Mutating a nanobody against an archaeal MIP18 family-like protein

The target is a MIP18 family-like domain-containing protein from Archaea.

Target sequence: MTTLEDEVFSRLRSIRDPVSGAPAIPLLLTVNVQDLGDGLVRIVISPRDPYSPTLLSYAEAVKSVALKVAGVKKILIECRNHVMADLINMRLNQGP

Starting nanobody, numbered sequentially rather than by an antibody scheme: EVQLVESGGGLVQAGGSLRLSCVASGITISNDLLAWYRQPPGNERDWVATILYEATKYADSVKGRFTVSRDNAKNTLYLQMNSLEPEDTATYYCWDLERPIWGQGTLVTVSS

This is the structural model for those sequences.
Amino acid sequence: MTTLEDEVFSRLRSIRDPVSGAPAIPLLLTVNVQDLGDGLVRIVISPRDPYSPTLLSYAEAVKSVALKVAGVKKILIECRNHVMADLINMRLNQGP
Amino acid sequence: EVQLVESGGGLVQAGGSLRLSCVASGITISNDLLAWYRQPPGNERDWVATILYEATKYADSVKGRFTVSRDNAKNTLYLQMNSLEPEDTATYYCWDLERPIWGQGTLVTVSS
């Protein structure tokens, strides 16, 4: 039986670097997926390059893909280990 | 077509100042997470500064000397560079973290 965490993680592995075509996970970033219940899923992202110019784009793709998984209603997303993490997290958590 | 066009680079003596501009077309950058990167000759691209709304963040090597800002009416990102040092020599790129497109950059050469 597949857990929601496993299903979300499996779907996230489809994300590619749009420039190189390489798999983003785990080559460019790692993710930790936590099912908090009632459709709430927490995802923590850590890039391999702490200066990555593309981290925000990947974080948005992660959120978009995860929201499409059946059973997911809301994503709490957090980027870590990046020089711009606080500003990226501010941007990711704006609006509805 | 989305374009970011950097300008304002040139040759300057150590201790001098320059202001770089980055004009965006095809998008509005007023609410975007924006950054300056630089590529020193023969080296990899380094992060310089970031702005989101009024919040700014700087690399330790430029803190206190460089100021990032933007003019939303002109759809333009700026980098004011003061107290320039030879190690600041690089091609400077603006970057919209929401759009993975690099411009051609603008070359800054700081002579000792």

All structures and binding outcomes here are computed, and none has been tested experimentally.

1. Q: The starting nanobody is our first reference, and L97E+E98D changes its CDR3. L97 rests against target L56 and M84, with a backbone hydrogen bond to target S57. E98 touches target L56 and forms a salt bridge with R91, close to the like-charged E60. Is the mutant predicted to be a stronger binder or a weaker one? A: Much weaker, with no reliable docking. Putting a charge against greasy side chains is a plausible cause, though the mutations aren't separated.

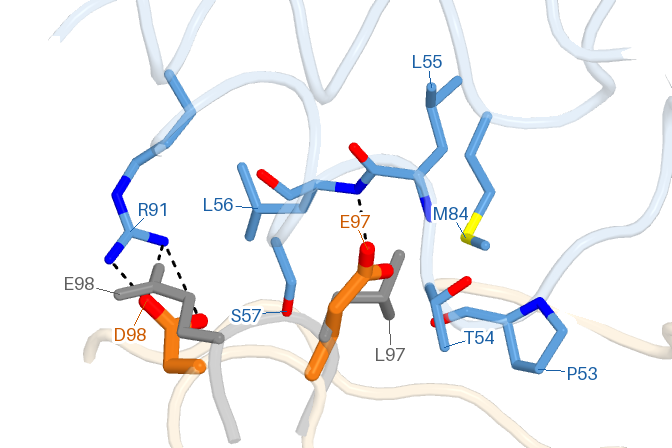
L97E+E98D near target L56, S57, M84 and R91, with old side chains in gray, new ones in orange and target residues in blue. Here and below, any dashes link polar atoms that lie close in one sampled model; the text goes by what most predictions agree on, which may be fewer bonds.

2. Q: L52W+E98Y replaces CDR2's L52, which lies against target M90 and R91, and E98, the salt-bridge partner of target R91. Does it weaken or strengthen the predicted association? A: It weakens it greatly, leaving no trustworthy complex. Two bulky rings may crowd the area around target R91.

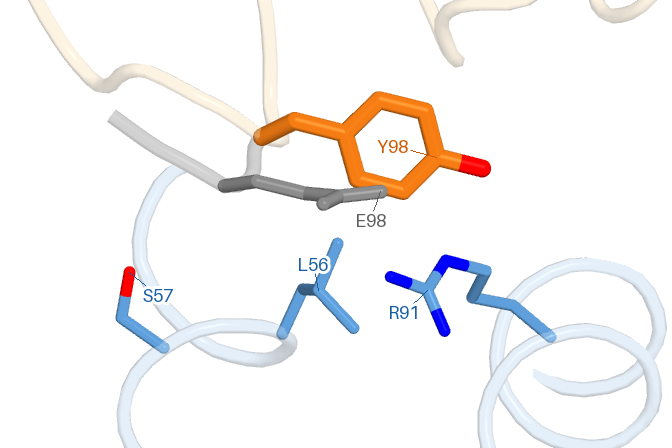
E98Y with target L56, S57 and R91.

3. Q: T50I+L52H alters two CDR2 residues: T50, touching target M84 and L87, and L52, touching target M90 and R91. Would I regret ordering it, going by predicted binding? A: Probably, as it gets far worse. The mutant finds no convincing placement. Isoleucine adds bulk and histidine adds polarity, and either could upset the fit.

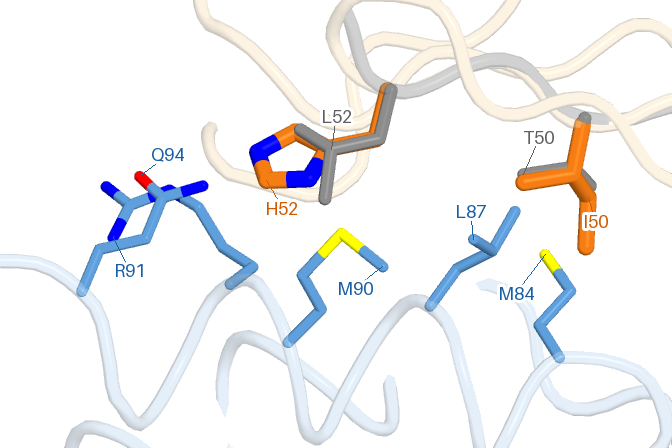
T50I+L52H overlaid on the reference pose, with target M84, L87, M90 and R91.

4. Q: T50I+A55G+L97G changes T50 and L97, which both meet target M84, and CDR2's A55, which only grazes target L87. Is that a predicted gain, loss or neutral change? A: A large loss, with no dependable binding mode. The glycines remove nonpolar surface and may loosen both loops, but T50I could also contribute.

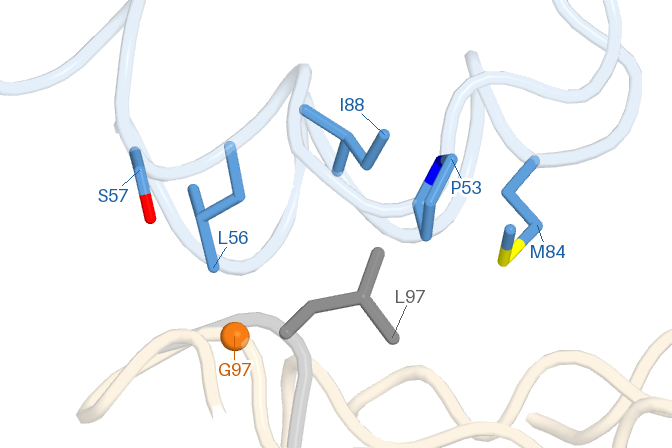
L97G overlaid on the reference pose, with target P53, L56 and M84.

5. Q: Y53P+A55L replaces CDR2's Y53, hydrogen-bonded to target Q94, and A55, at the edge of target L87. Should we expect a stronger binder than the reference, or a weaker one? A: A weaker one. The new leucine reaches target M90 and the backbone of binder N31 bonds to target R91, but the proline makes no lasting contact. Binder L52 loses target M90 and R91, and binder K57 stops packing against target V83. Proline may reshape the loop, outweighing whatever leucine adds.

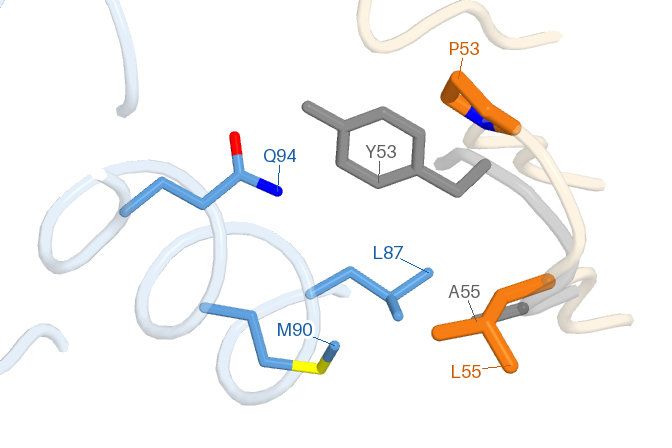
Y53P+A55L with target L87, M90 and Q94.

6. Q: T50V+E98D swaps T50, on target M84 and L87, and E98, on target L56 and R91, for close relatives. Does the modelled association weaken or strengthen? A: Neither, so the reference stays. Valine keeps threonine's contacts, as suits its similar shape. Aspartate holds the salt bridge to target R91 while withdrawing from L56 and E60. Binder A55 settles against target L87, and binder K57 loses its salt bridge to target D86, so small changes may cancel.

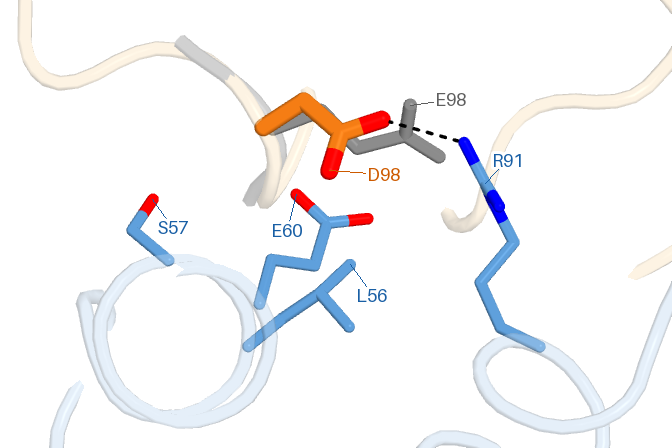
E98D with target L56, S57, E60 and R91.

7. Q: A55I+E98N replaces A55, barely reaching target L87, and E98, which sits between the opposite charges of target R91 and E60. Would the predictions make me regret ordering it? A: No, binding is predicted to improve, and this becomes the reference. I55 covers target L87 and M90, while N98 gives up the salt bridge and only brushes the target. Binder N31 gains a backbone bond to target R91, and binder K57 and P100 meet target L87 and S57, respectively. Binder T50 loses target L87, and binder L52 loses target M90 and R91. Extra hydrophobic cover and less charge repulsion could both help.

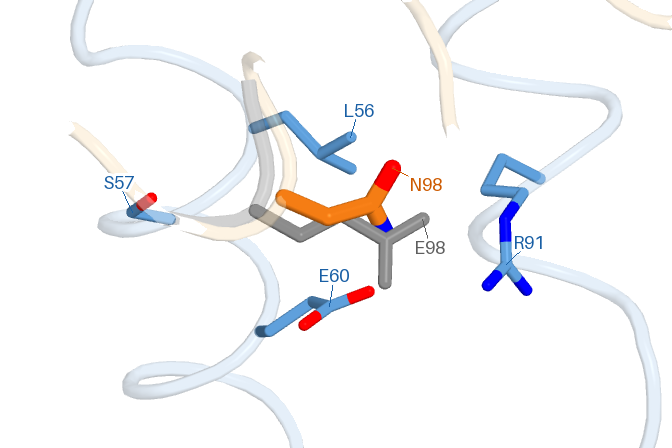
E98N with target L56, S57, E60 and R91.

8. Q: L97A trims the CDR3 leucine that touches target L56 and M84 and bonds through its backbone to target S57. How does the prediction label it: gain, loss or neutral? A: Gain, and the mutation is carried forward. A97 keeps only target L56, but binder L33 now reaches target M84 and binder L52 regains target R91. Binder K57 drops its hydrogen bond to target V83, and binder P100 leaves target S57. The smaller side chain may let its neighbours seat better.

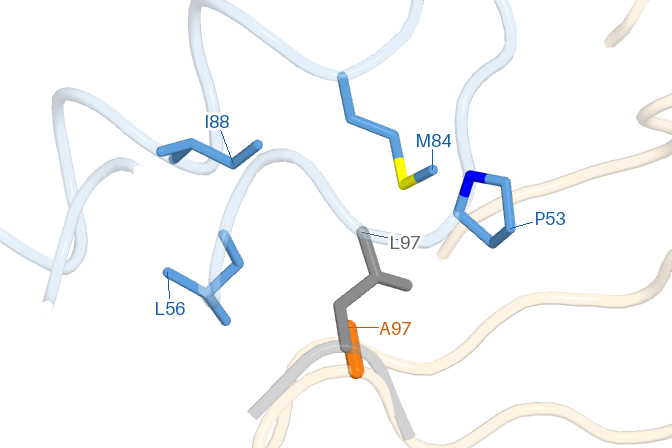
L97A with target P53, L56, M84 and I88.

9. Q: N31H+L33I+L52M changes CDR1 and CDR2. The backbone of N31 bonds to target R91, L33 touches target L56, M84, L87 and I88, and L52 meets target L87 and R91. Which better describes the modelled mutant, stronger or weaker? A: Stronger, so all three join the reference. H31 keeps the backbone bond, I33 retains everything except target L56, and M52 lies on target L87 and M90. Flexible methionine may follow this greasy helix face well, but no single mutation can take the credit.

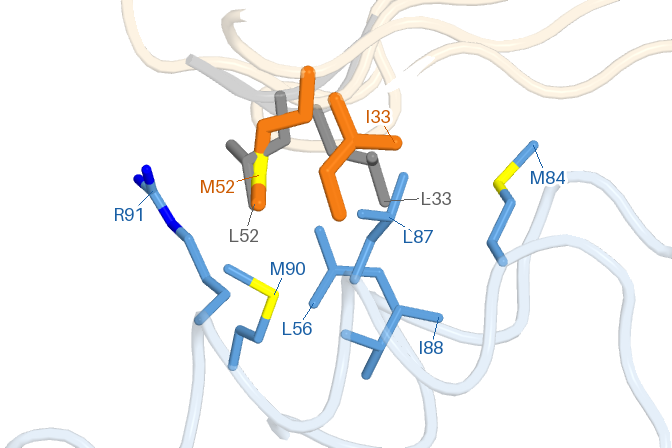
L33I and L52M with target L56, M84, L87, I88, M90 and R91.

10. Q: D32W+K57L+W95S touches all three loops. D32 skims target R91, K57 pairs with target D86, and W95 both presses on target P53 and hydrogen-bonds to its backbone. Is the association expected to weaken or strengthen? A: It weakens sharply, and no credible complex emerges. Losing a salt bridge and a ring against proline together is probably costly, and the new tryptophan may not fit.

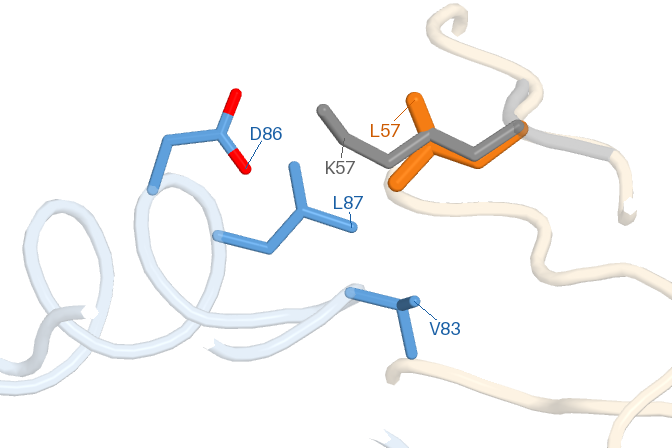
K57L overlaid on the reference pose, with target V83, D86 and L87.

11. Q: A97H puts a ring in place of the methyl group touching target L56. Is this an order I'd regret, on computed binding? A: Probably, since it is far worse. H97 touches target P53, L56 and M84 and bonds to the P53 backbone. However, binder Y37 loses target M84, and binder M52 and I55 both lose target M90. The ring seems to win local contacts by shifting the wider interface.

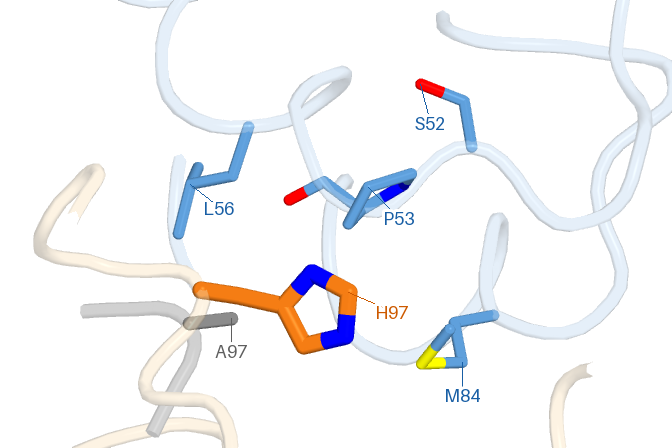
A97H with target S52, P53, L56 and M84.

12. Q: I33F enlarges the CDR1 residue nestled against target M84, L87 and I88. Predicted gain, loss or neutral? A: A heavy loss. F33 picks up target L56 and R91 but lets go of M84. Again binder Y37 loses target M84, and binder M52 and I55 lose target M90, suggesting that the ring props the surfaces apart.

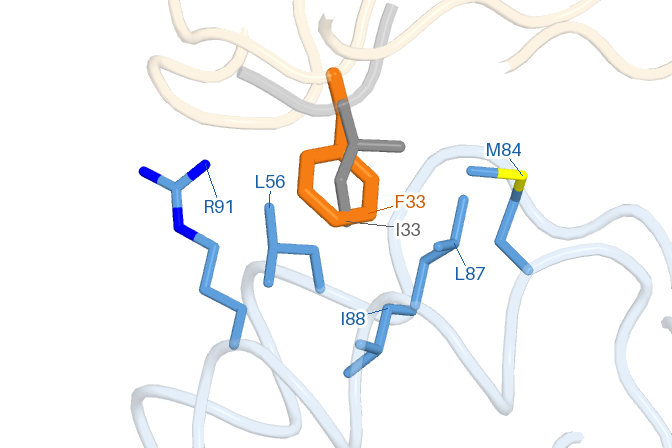
I33F with target L56, M84, L87, I88 and R91.

13. Q: M52P+I55F+A97S replaces M52 and I55, which share target L87 and M90, and A97, on target L56. Is the computed binder stronger or weaker than the reference? A: Far weaker, with its position unresolved. Proline constrains the backbone, phenylalanine adds bulk and serine adds polarity, so several causes are possible.

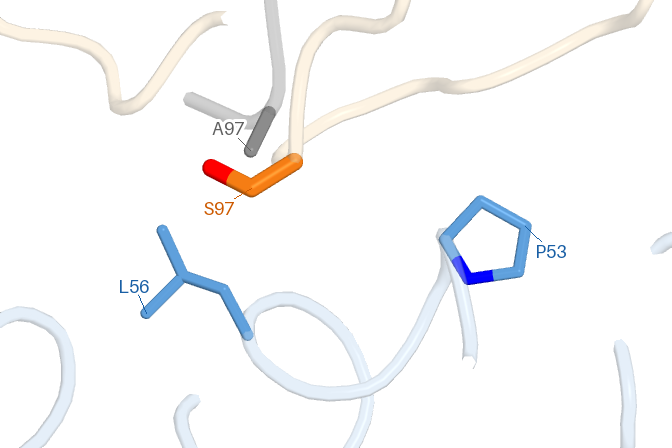
A97S with target P53 and L56.

14. Q: A97G removes the methyl group resting on target L56. Does that weaken or strengthen the predicted association? A: It weakens it considerably. G97 hardly reaches target L56, and binder N98 loses it too. Binder W95 gains target M84 as binder Y37 loses it. The methyl probably provides useful packing, and glycine may also make CDR3 floppier.

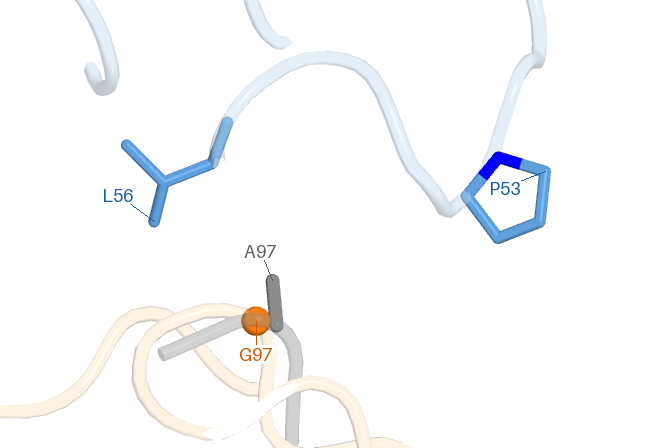
A97G with target P53 and L56.

15. Q: H31V+K57N changes H31, whose backbone bonds to target R91, and K57, the partner of target D86. Should I expect to regret ordering it? A: Probably, as predicted binding falls steeply and no firm pose remains. Asparagine cannot form the salt bridge, while valine might alter the CDR1 backbone. Their effects can't be told apart here.

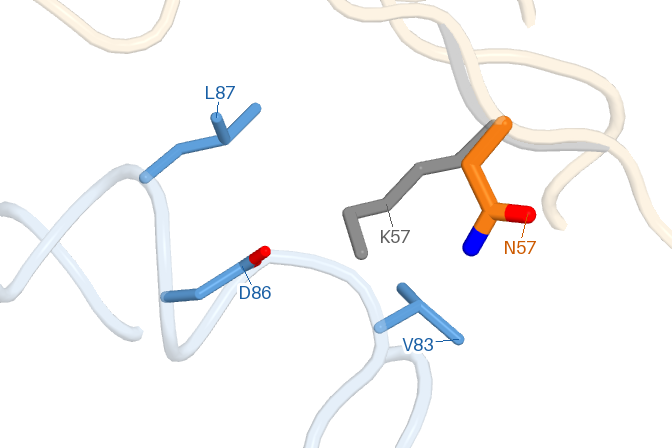
K57N overlaid on the reference pose, with target V83, D86 and L87.

16. Q: A97S, on its own, adds a hydroxyl to the alanine touching target L56. Is the computed label gain, loss or neutral? A: Loss, by a wide margin. Binder S97 and N98 both hydrogen-bond to target R91 and stop packing on target L56, while binder W95 gains target M84. The new polar bonds apparently fail to repay the lost hydrophobic contact.

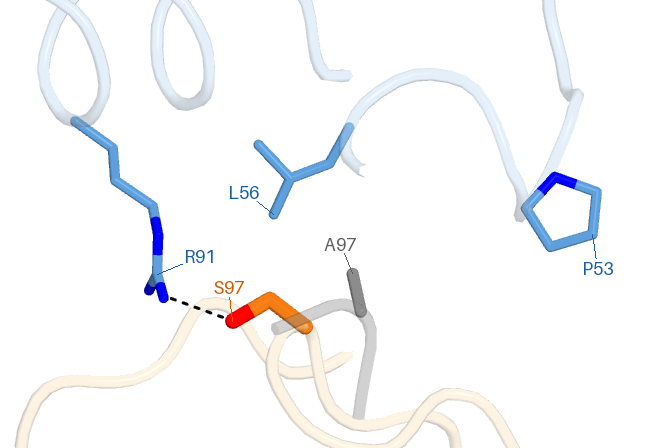
A97S with target P53, L56 and R91.

17. Q: T50S+I55F+A97E replaces T50 on target M84, I55 on target L87 and M90, and A97 on target L56. Is a stronger or a weaker binder predicted? A: A much weaker one, without a believable docked structure. A charge beside target L56 is a likely problem, given how polar residues fare at 97, though the other mutations may add to it.

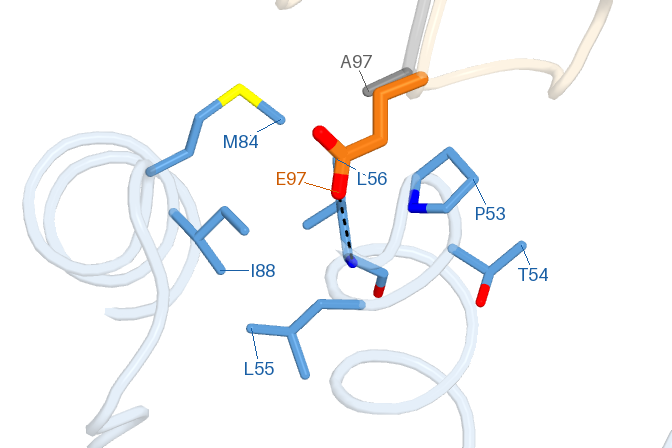
A97E with target P53, L56, M84 and I88.

The best design is mutant 9, which carries N31H+L33I+L52M+A55I+L97A+E98N. It has a confidently modelled interface and is predicted to bind far better than the start.

Final sequence: EVQLVESGGGLVQAGGSLRLSCVASGITISHDILAWYRQPPGNERDWVATIMYEITKYADSVKGRFTVSRDNAKNTLYLQMNSLEPEDTATYYCWDANRPIWGQGTLVTVSS

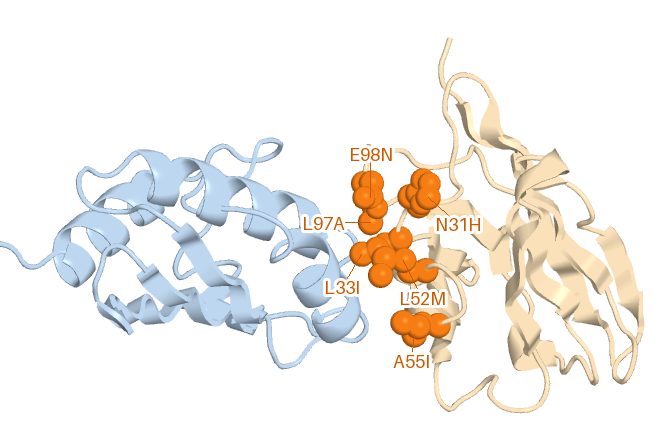
The final complex, with the target in pale blue, the binder in pale orange and side chains that differ from the start as orange spheres.

So what does this target want? The predictions favor closely fitted, nonpolar side chains on its hydrophobic helices. Binder I33 covers target M84, L87 and I88, M52 and I55 share target L87 and M90, and T50 meets target M84, where valine also appears tolerable. The clearest preference is at binder position 97, facing target L56: alanine beats leucine, while glycine, serine and histidine each do far worse than alanine.

The favored design also keeps its aromatics, with binder Y37, W95 and W102 around target P53 and binder W47 on target Y51 and V83. Polar support comes from binder Y37 and W95 bonding to the target backbone, the backbone of binder H31 bonding to target R91, and binder K57 pairing with target D86, though none is tested alone. Binder position 98 can be neutral, since its salt bridge appears dispensable.

The predictions argue against rings at binder positions 33 and 97, polar groups at 97 and, less certainly, proline in CDR2. An added contact or hydrogen bond seems a poor trade when it costs the packing on target L56, M84 or M90.